Engineer: The target is the chi subunit of DNA polymerase III from Oceanospirillaceae, and the site spans a helix, a strand and nearby loops.

Target sequence: MTRIDFYIIPQDQLDHIFSFTCRLAEKAFQHDHKVTIKVNSEDEAQMLDDLLWRFKPESFLPHVKQTDTEEAPIRIVWDDLGTDYEVLINLSDEVPLEFTRFQRVTQIASQHPEQRAKSREHYKFYKERGYPLHNHDLRKR

Starting minibinder, 75 residues: MYLRIHVKKLLEEAKEEGDEEAAKAAEKALKTGDYKGIYEFLKEAVAEGELTEEQKARFEALKKLYEEEVLAPQQ

Modelled complex:
């Protein structure tokens, strides 16, 4: 059954969600896991693509967007989740129906009012359906 | 191939910065699948002191990929 991990971060600005996502993707890559990162739009995908490129210039994290032809362990998508059903990092406003195909889904809750509200909606969605939820509260650390 | 992905990012960056020589070398590598030219180009740029510290770090990442994906499989 898909495992759900929620990370609750202390920051209230949306760019911190992308920065934190880079660290999560790095960790998954270091453990040889394929990562699909879902965002809301091609514009958001371009922003995250650029951030992953600049994140650690000495240590390249191979990443592509859904429009690229190359295969990489990190894929940034906005509507095509692909077929690498290991780790999904969901940064989008919706819970994609295909989430059940993944071994693990990660979501991030910030202190930004609107993003926090959507994260609570997603948390309730998983909880009501009996998915195993693991909470990582980083606000006091 | 991760090297190809890295070189695509270098091409995008070179175009944004107006670095025509780097862009030309990256484009040639992507068209031919032969990455020796872009590798040697960047190696010379580091030696000549033309790159920022961030760019030098990116070259070290590219060098590692080149060694792993091009040089190592030839053994």
């Amino acid at each position: 059954m898909t495992r759900i991990d929620f990370y609750i971060i202390p920051q209230d600005q949306l760019d911190h969600i992308f920065s934190f996502t880079c660290r999560l993707a790095e960790k998954a890559f270091q453990h040889d896991h394929k990562v699909t990162i879902k965002v809301n739009s091609e514009d958001e995908a371009q922003m995250l693509d650029d951030l992953l490129w600049r994140f650690k210039p000495e240590s390249f994290l191979p990443h592509v967007k859904q429009t690229d032809t190359e295969e990489a362990p990190i894929r940034i998508v906005w509507d095509d989740l692909g077929t690498d059903y290991e780790v999904l990092i969901n940064l989008s406003d919706e819970v994609p129906l295909e989430f059940t195909r993944f071994q693990r889904v990660t979501q991030i809750a910030s202190q930004h009012p609107e993003q926090r509200a959507k994260s609570r909606e997603h948390y309730k969605f998983y909880k009501e359906r009996g998915y195993p939820l693991h909470n990582h509260d980083l606000r006091k650390r | 191939m991760y090297l190809r992905i890295h070189v695509k990012k270098l091409l995008e960056e070179a175009k944004e910065e107006g670095d025509e020589e780097a862009a030309k070398a990256a484009e040639k590598a992507l068209k031919t699948g032969d990455y020796k030219g872009i590798y040697e180009f960047l190696k010379e740029a580091v030696a000549e002191g033309e790159l920022t510290e961030e760019q030098k770090a990116r070259f070290e990442a590219l060098k590692k990929l080149y060694e792993e994906e091009v040089l190592a499989p030839q053994q």

Analyst: Binder helices 1 and 4 face the target's aromatic Trp53 and Phe60, with prolines and acidic residues around them. All structures and binding effects here come from computation, not measurement. Each trial modifies the parent, the best design so far.

Engineer: On helix 1, Tyr2 rests against target Pro62 and Pro73, and Leu10 against target Trp53. Would you expect Y2R/L10K to loosen the binder's hold?

Analyst: Yes, the predicted hold is far looser, with no reliable placement on the target. Both substitutions put charge against nonpolar rings, a likely mismatch.

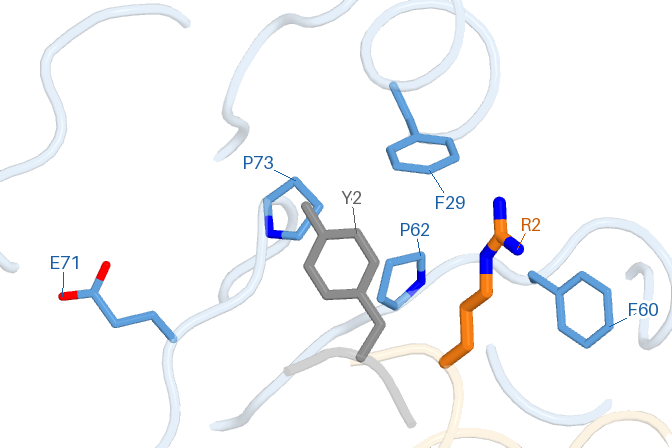
Y2R near target Pro62 and Pro73, with the old side chain gray, the new one orange and target residues blue. These views use one predicted model apiece and draw its polar contacts as dashes; only those that persist from model to model count as bonds in the text.

Engineer: Arg4 forms a salt bridge with target Glu70, and Glu54, on helix 4, touches target Pro57. Would R4M/E54Q bind any differently from the parent?

Analyst: Yes, much more weakly, as modelled. Gln54 still meets target Pro57, but Met4 only grazes target Glu70, and binder Lys8 loses its bridge to target Asp68. Lost charge pairing probably contributes.

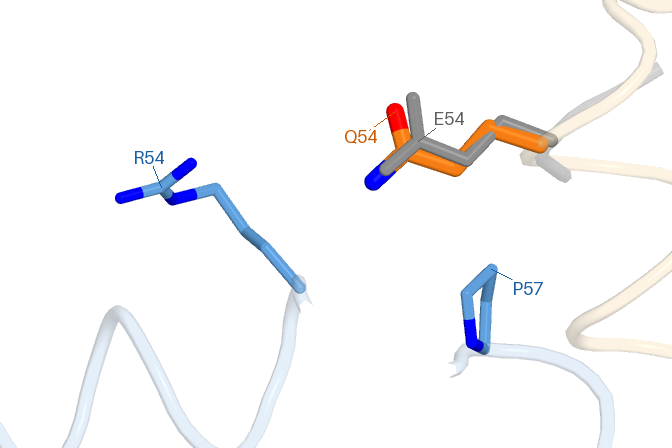
E54Q beside target Arg54 and Pro57.

Engineer: Lys9 pairs with target Asp49 and lies against Trp53 and His63. Binder Ala61 just brushes target Pro57, Glu58 and Phe60. Does K9Q/A61D cost us any binding?

Analyst: Yes, a large predicted loss, leaving no dependable complex. It removes a positive charge near target Asp49 and adds a negative one near target Glu58; either could hurt.

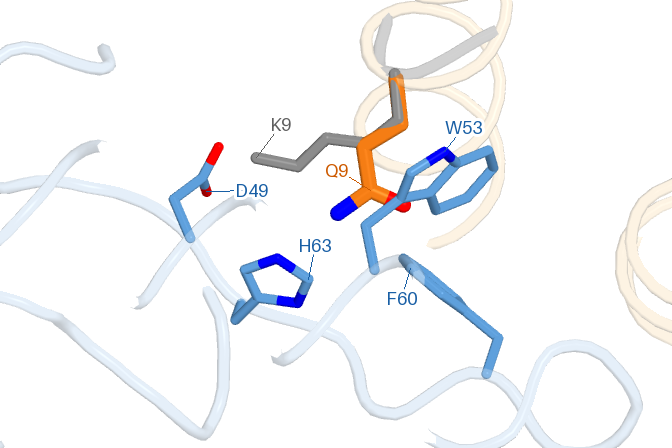
K9Q overlaid on the parent's pose, near target Asp49, Trp53 and His63.

Engineer: On helix 4, Ala57 contacts target Pro57 and Glu58, and Leu65 meets target Phe60. Imagine the parent with only A57V/L65A changed. How would its affinity compare?

Analyst: Predicted affinity is far lower, and the binder's position is uncertain. Alanine may fall short of target Phe60, while branched valine suits helices less well.

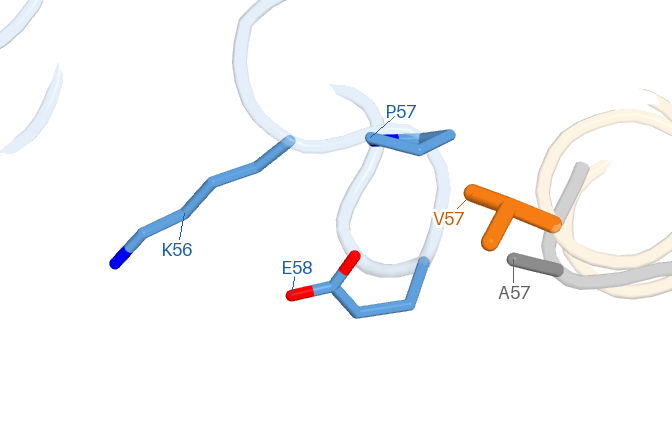
A57V overlaid on the parent's pose, near target Pro57 and Glu58.

Engineer: Binder Arg58 lies against target Trp53 and Pro57 and hydrogen-bonds to the Trp53 backbone. Would A57H/R58M, which also replaces the alanine beside target Pro57, loosen the hold?

Analyst: Yes, it is predicted to loosen greatly, and no clear arrangement emerges. Methionine's side chain cannot donate that hydrogen bond, and histidine may crowd the target loop.

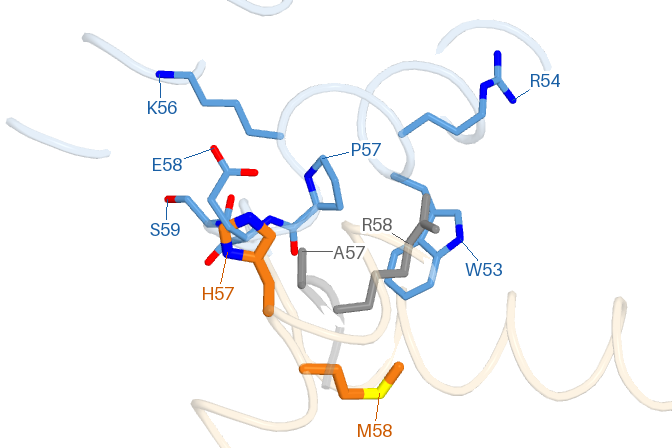
A57H/R58M overlaid on the parent's pose, near target Trp53, Pro57 and Glu58.

Engineer: K9P/R58M replaces the residues bonded to target Asp49 and the Trp53 backbone. Would it bind differently?

Analyst: Yes, far more weakly in the prediction, with no trustworthy contacts. Neither new side chain can supply the old bond, and proline probably disrupts helix 1.

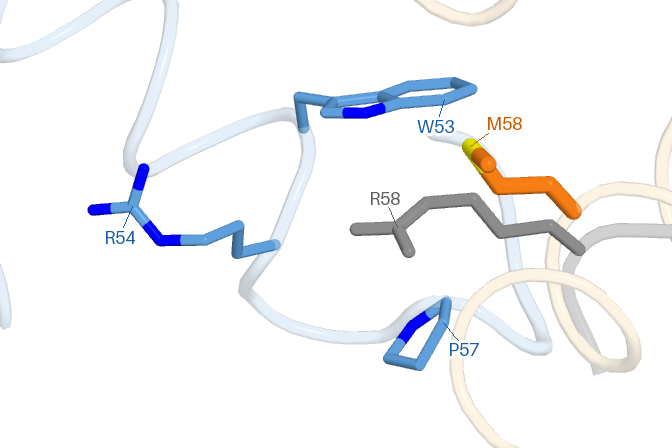
R58M overlaid on the parent's pose, near target Trp53 and Pro57.

Engineer: Does K9R/R58F, changing those same two neighbours of target Trp53, cost us anything?

Analyst: Yes, much of the predicted binding goes, along with any definite placement. Arginine keeps the charge, so phenylalanine's inability to make the backbone bond is a suspect, though arginine's shape could also matter.

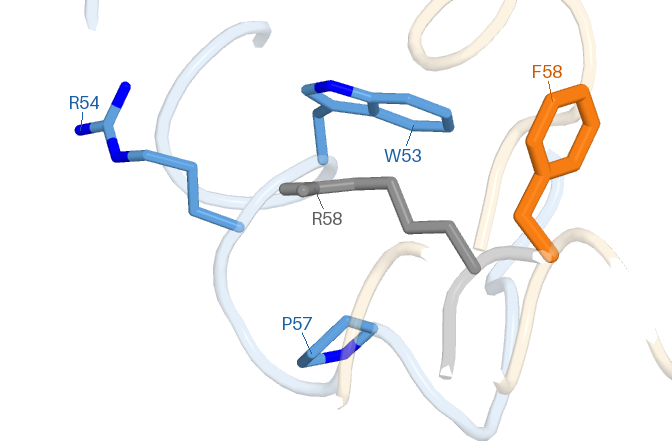
R58F overlaid on the parent's pose, near target Trp53 and Pro57.

Engineer: Imagine E54R/L65A, altering the contacts with target Pro57 and Phe60. How would affinity compare?

Analyst: Computed affinity is far lower, with the complex unresolved. The new arginine may repel target Arg54, and shortening binder Leu65 again plausibly uncovers target Phe60.

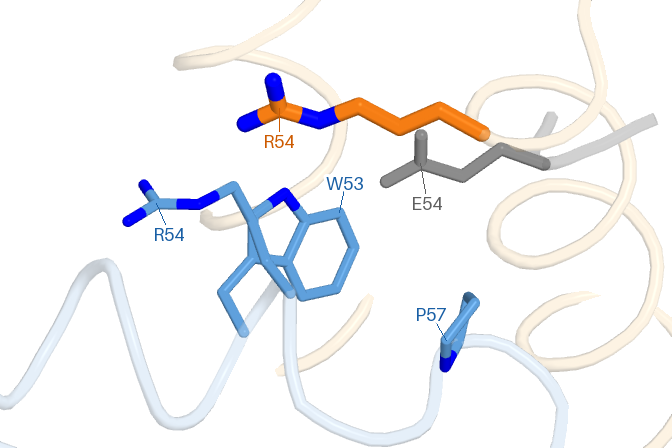
E54R overlaid on the parent's pose, near target Arg54 and Pro57.

Engineer: Binder Glu13 touches and hydrogen-bonds to target Trp53, while Leu65 meets target Phe60. Would you expect E13L/L65W to loosen the hold?

Analyst: Yes, sharply, and the prediction settles on no position. Leucine cannot keep the hydrogen bond, and tryptophan may be too bulky here.

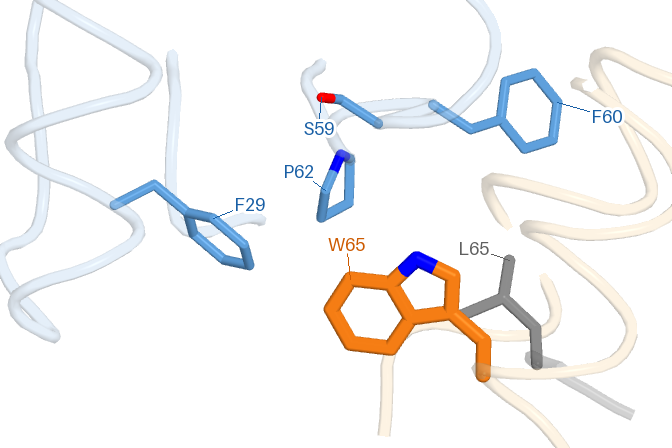
L65W near target Phe60 and Pro62.

Engineer: Arg4 pairs with target Glu70, and Ala57 adjoins target Pro57 and Glu58. Would R4Y/A57N bind differently?

Analyst: Yes, modelled binding is much weaker, and its geometry is unreliable. Tyrosine gives up the charge pair, and asparagine may destabilize helix 4.

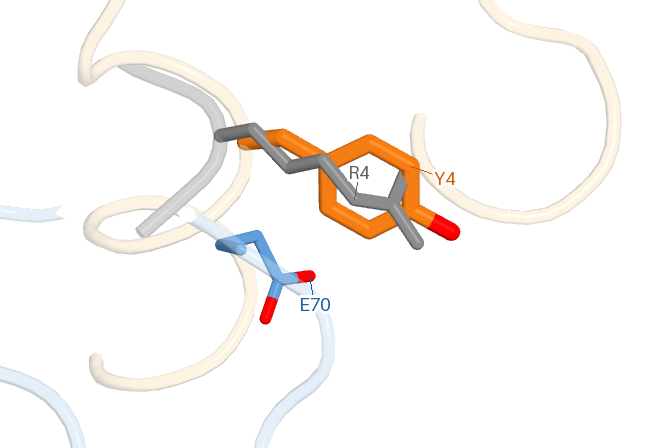
R4Y overlaid on the parent's pose, beside target Glu70.

Engineer: Binder His6 contacts target Trp53 and Phe60, and Arg58 bonds to the target's Trp53 backbone. Does H6F/R58H cost us binding?

Analyst: No, it gains predicted binding and becomes the parent. Phe6 meets both aromatic rings, His58 keeps the backbone bond and the target Pro57 contact, and binder Ala61 now sits against target Glu58. Nonpolar phenylalanine may suit those rings better while histidine fills arginine's role, but the effects cannot be separated.

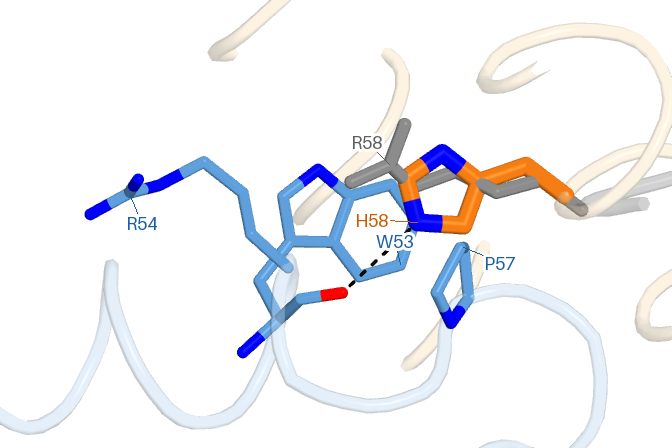
R58H beside target Trp53, Arg54 and Pro57.

Engineer: Imagine this parent with Y2N/L65W, changing the tyrosine on target Pro62 and Pro73 and the leucine on target Phe60. How would affinity compare?

Analyst: It is predicted to be far lower, without a credible bound arrangement. Asparagine lacks a broad ring to cover the prolines, and tryptophan may again be oversized.

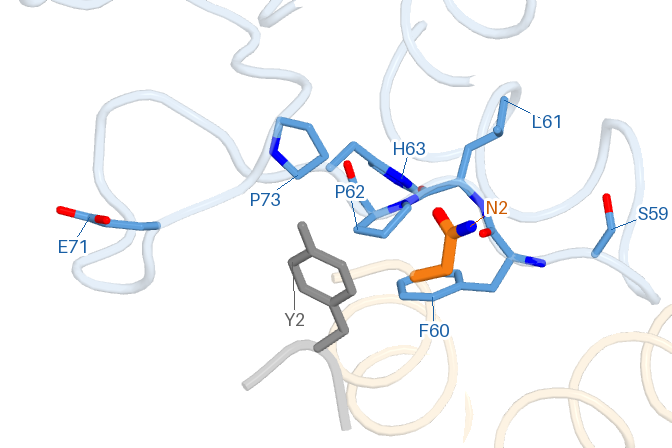
Y2N overlaid on the parent's pose, near target Pro62 and Pro73.

Engineer: Would R4K/A57Y loosen the hold, given Arg4's bridge to target Glu70 and Ala57's place against target Pro57 and Glu58?

Analyst: Yes, the modelled hold loosens. Yet Lys4 keeps the bridge and Tyr57 keeps both neighbours, so the contacts do not explain it.

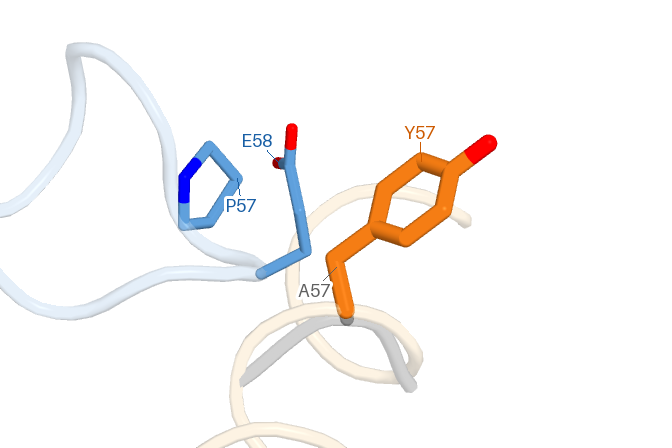
A57Y beside target Pro57 and Glu58.

Engineer: Binder Ile5 nestles among target Phe60, Val64 and Glu70, and binder Leu65 also reaches Phe60. Would I5L/L65V bind differently?

Analyst: Yes, far more weakly, by prediction. Leu5 keeps those neighbours and adds target Ala72, but Val65 makes no lasting contact, and binder Arg4 no longer lies snugly against target Glu70. Valine is probably too short, though leucine's shape may contribute.

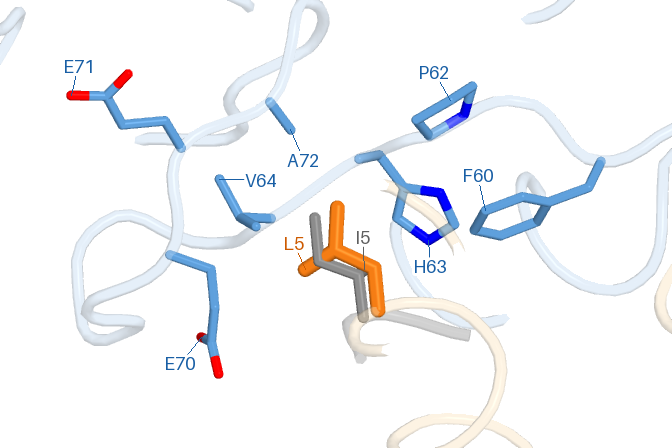
I5L among target Phe60, Val64, Glu70 and Ala72.

Engineer: On helix 1, Glu12 sits near the like-charged target Asp49, and Glu13 now only skims target Trp53. Does E12R/E13Q cost us anything?

Analyst: No, predicted binding improves, and both substitutions carry forward. Arg12 bridges to target Asp50 and touches Gln46, while Gln13 hydrogen-bonds to target Trp53. Binder Lys9 gains contact with target Phe60 and a bond to the His63 backbone. Turning repulsion into attraction probably helps, although neither substitution is isolated and binder Glu16 now lies near the like-charged target Asp50.

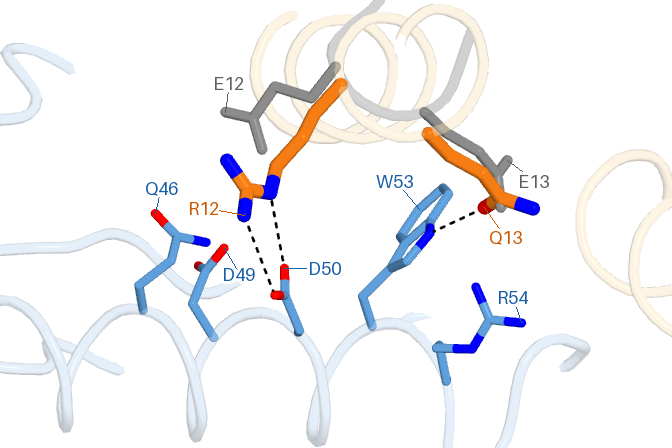
E12R/E13Q beside target Gln46, Asp49, Asp50 and Trp53.

Engineer: Ile5 still meets target Phe60, Val64 and Glu70, and Leu10 meets target Trp53. Imagine I5P/L10I. How would affinity compare?

Analyst: Expected affinity is far lower, and the binder cannot be placed with confidence. Proline likely distorts helix 1, and isoleucine may fit the tryptophan less well.

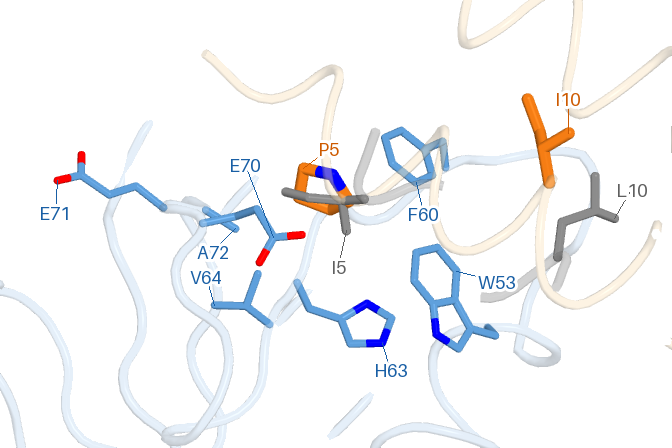
I5P/L10I near target Trp53, Phe60 and Val64.

Engineer: Binder Glu54 now bridges to target Arg54 as well as touching Pro57, and His58 bonds to the target's Trp53 backbone. Would you expect E54D/H58L to loosen the hold?

Analyst: Yes, greatly, with no firm placement predicted. The shorter aspartate may struggle to reach its partner, and leucine's side chain offers no hydrogen bond.

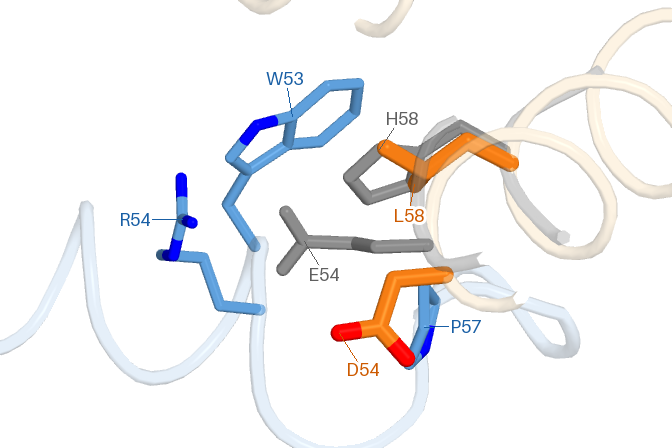
E54D/H58L overlaid on the parent's pose, near target Trp53, Arg54 and Pro57.

Engineer: Tyr2 covers target Pro62 and Pro73, and His58 lies against target Trp53 and Pro57. Would Y2L/H58W bind differently?

Analyst: Yes, more weakly, as computed. Leu2 reaches only target Pro62. Trp58 contacts target Trp53, Arg54 and Pro57 but lacks the backbone bond, so its added surface apparently fails to offset the losses.

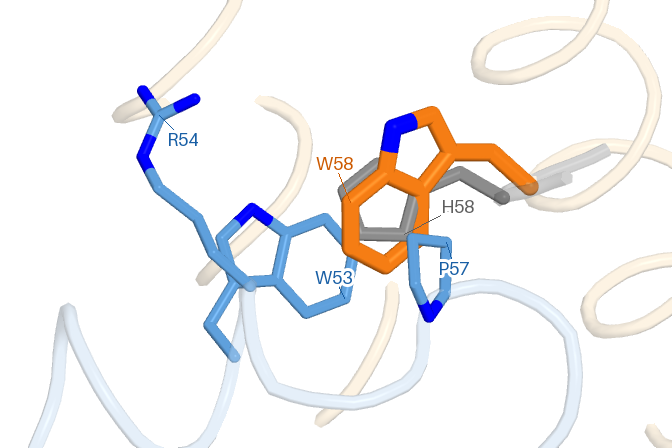
H58W beside target Trp53, Arg54 and Pro57.

Engineer: Which design comes out best?

Analyst: The one carrying H6F/E12R/E13Q/R58H. It has a confidently modelled interface and is predicted to bind better than the start.

Final sequence: MYLRIFVKKLLRQAKEEGDEEAAKAAEKALKTGDYKGIYEFLKEAVAEGELTEEQKAHFEALKKLYEEEVLAPQQ

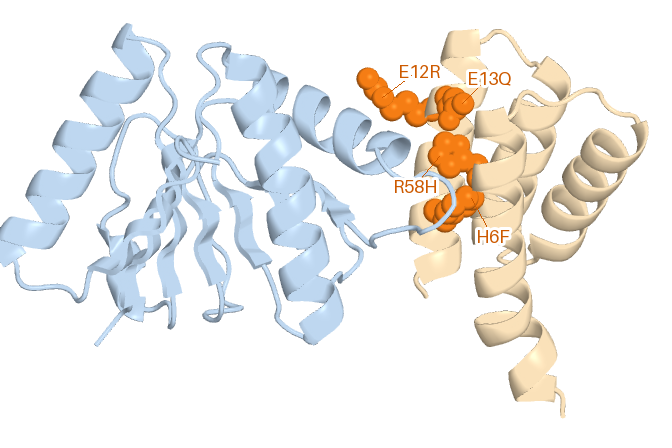
The final complex, with the target pale blue, the binder pale orange and side chains that differ from the start as orange spheres.

Engineer: What does this target want from a binder?

Analyst: Substitutions come in pairs here, so preferences at single positions are inferences. The predictions favor nonpolar cover for target Trp53 and Phe60, from binder Ile5, Phe6, Leu10 and Leu65, with the ring of binder Tyr2 across target Pro62 and Pro73.

Around that patch, they favor positive charges on helix 1: Arg4 and Lys8 facing the target loop that bears Asp68 and Glu70, and Lys9 and Arg12 facing target Asp49 and Asp50. Binder Gln13 adds a hydrogen bond to target Trp53. On helix 4, they favor Glu54 opposite target Arg54, small alanines at 57 and 61, and a donor such as histidine at 58 for the target's Trp53 backbone.

They disfavor proline in helix 1, acids facing the target's acids, charges replacing nonpolar contacts, shorter or much bulkier side chains at binder position 65, and side chains at binder position 58 that give up the backbone hydrogen bond.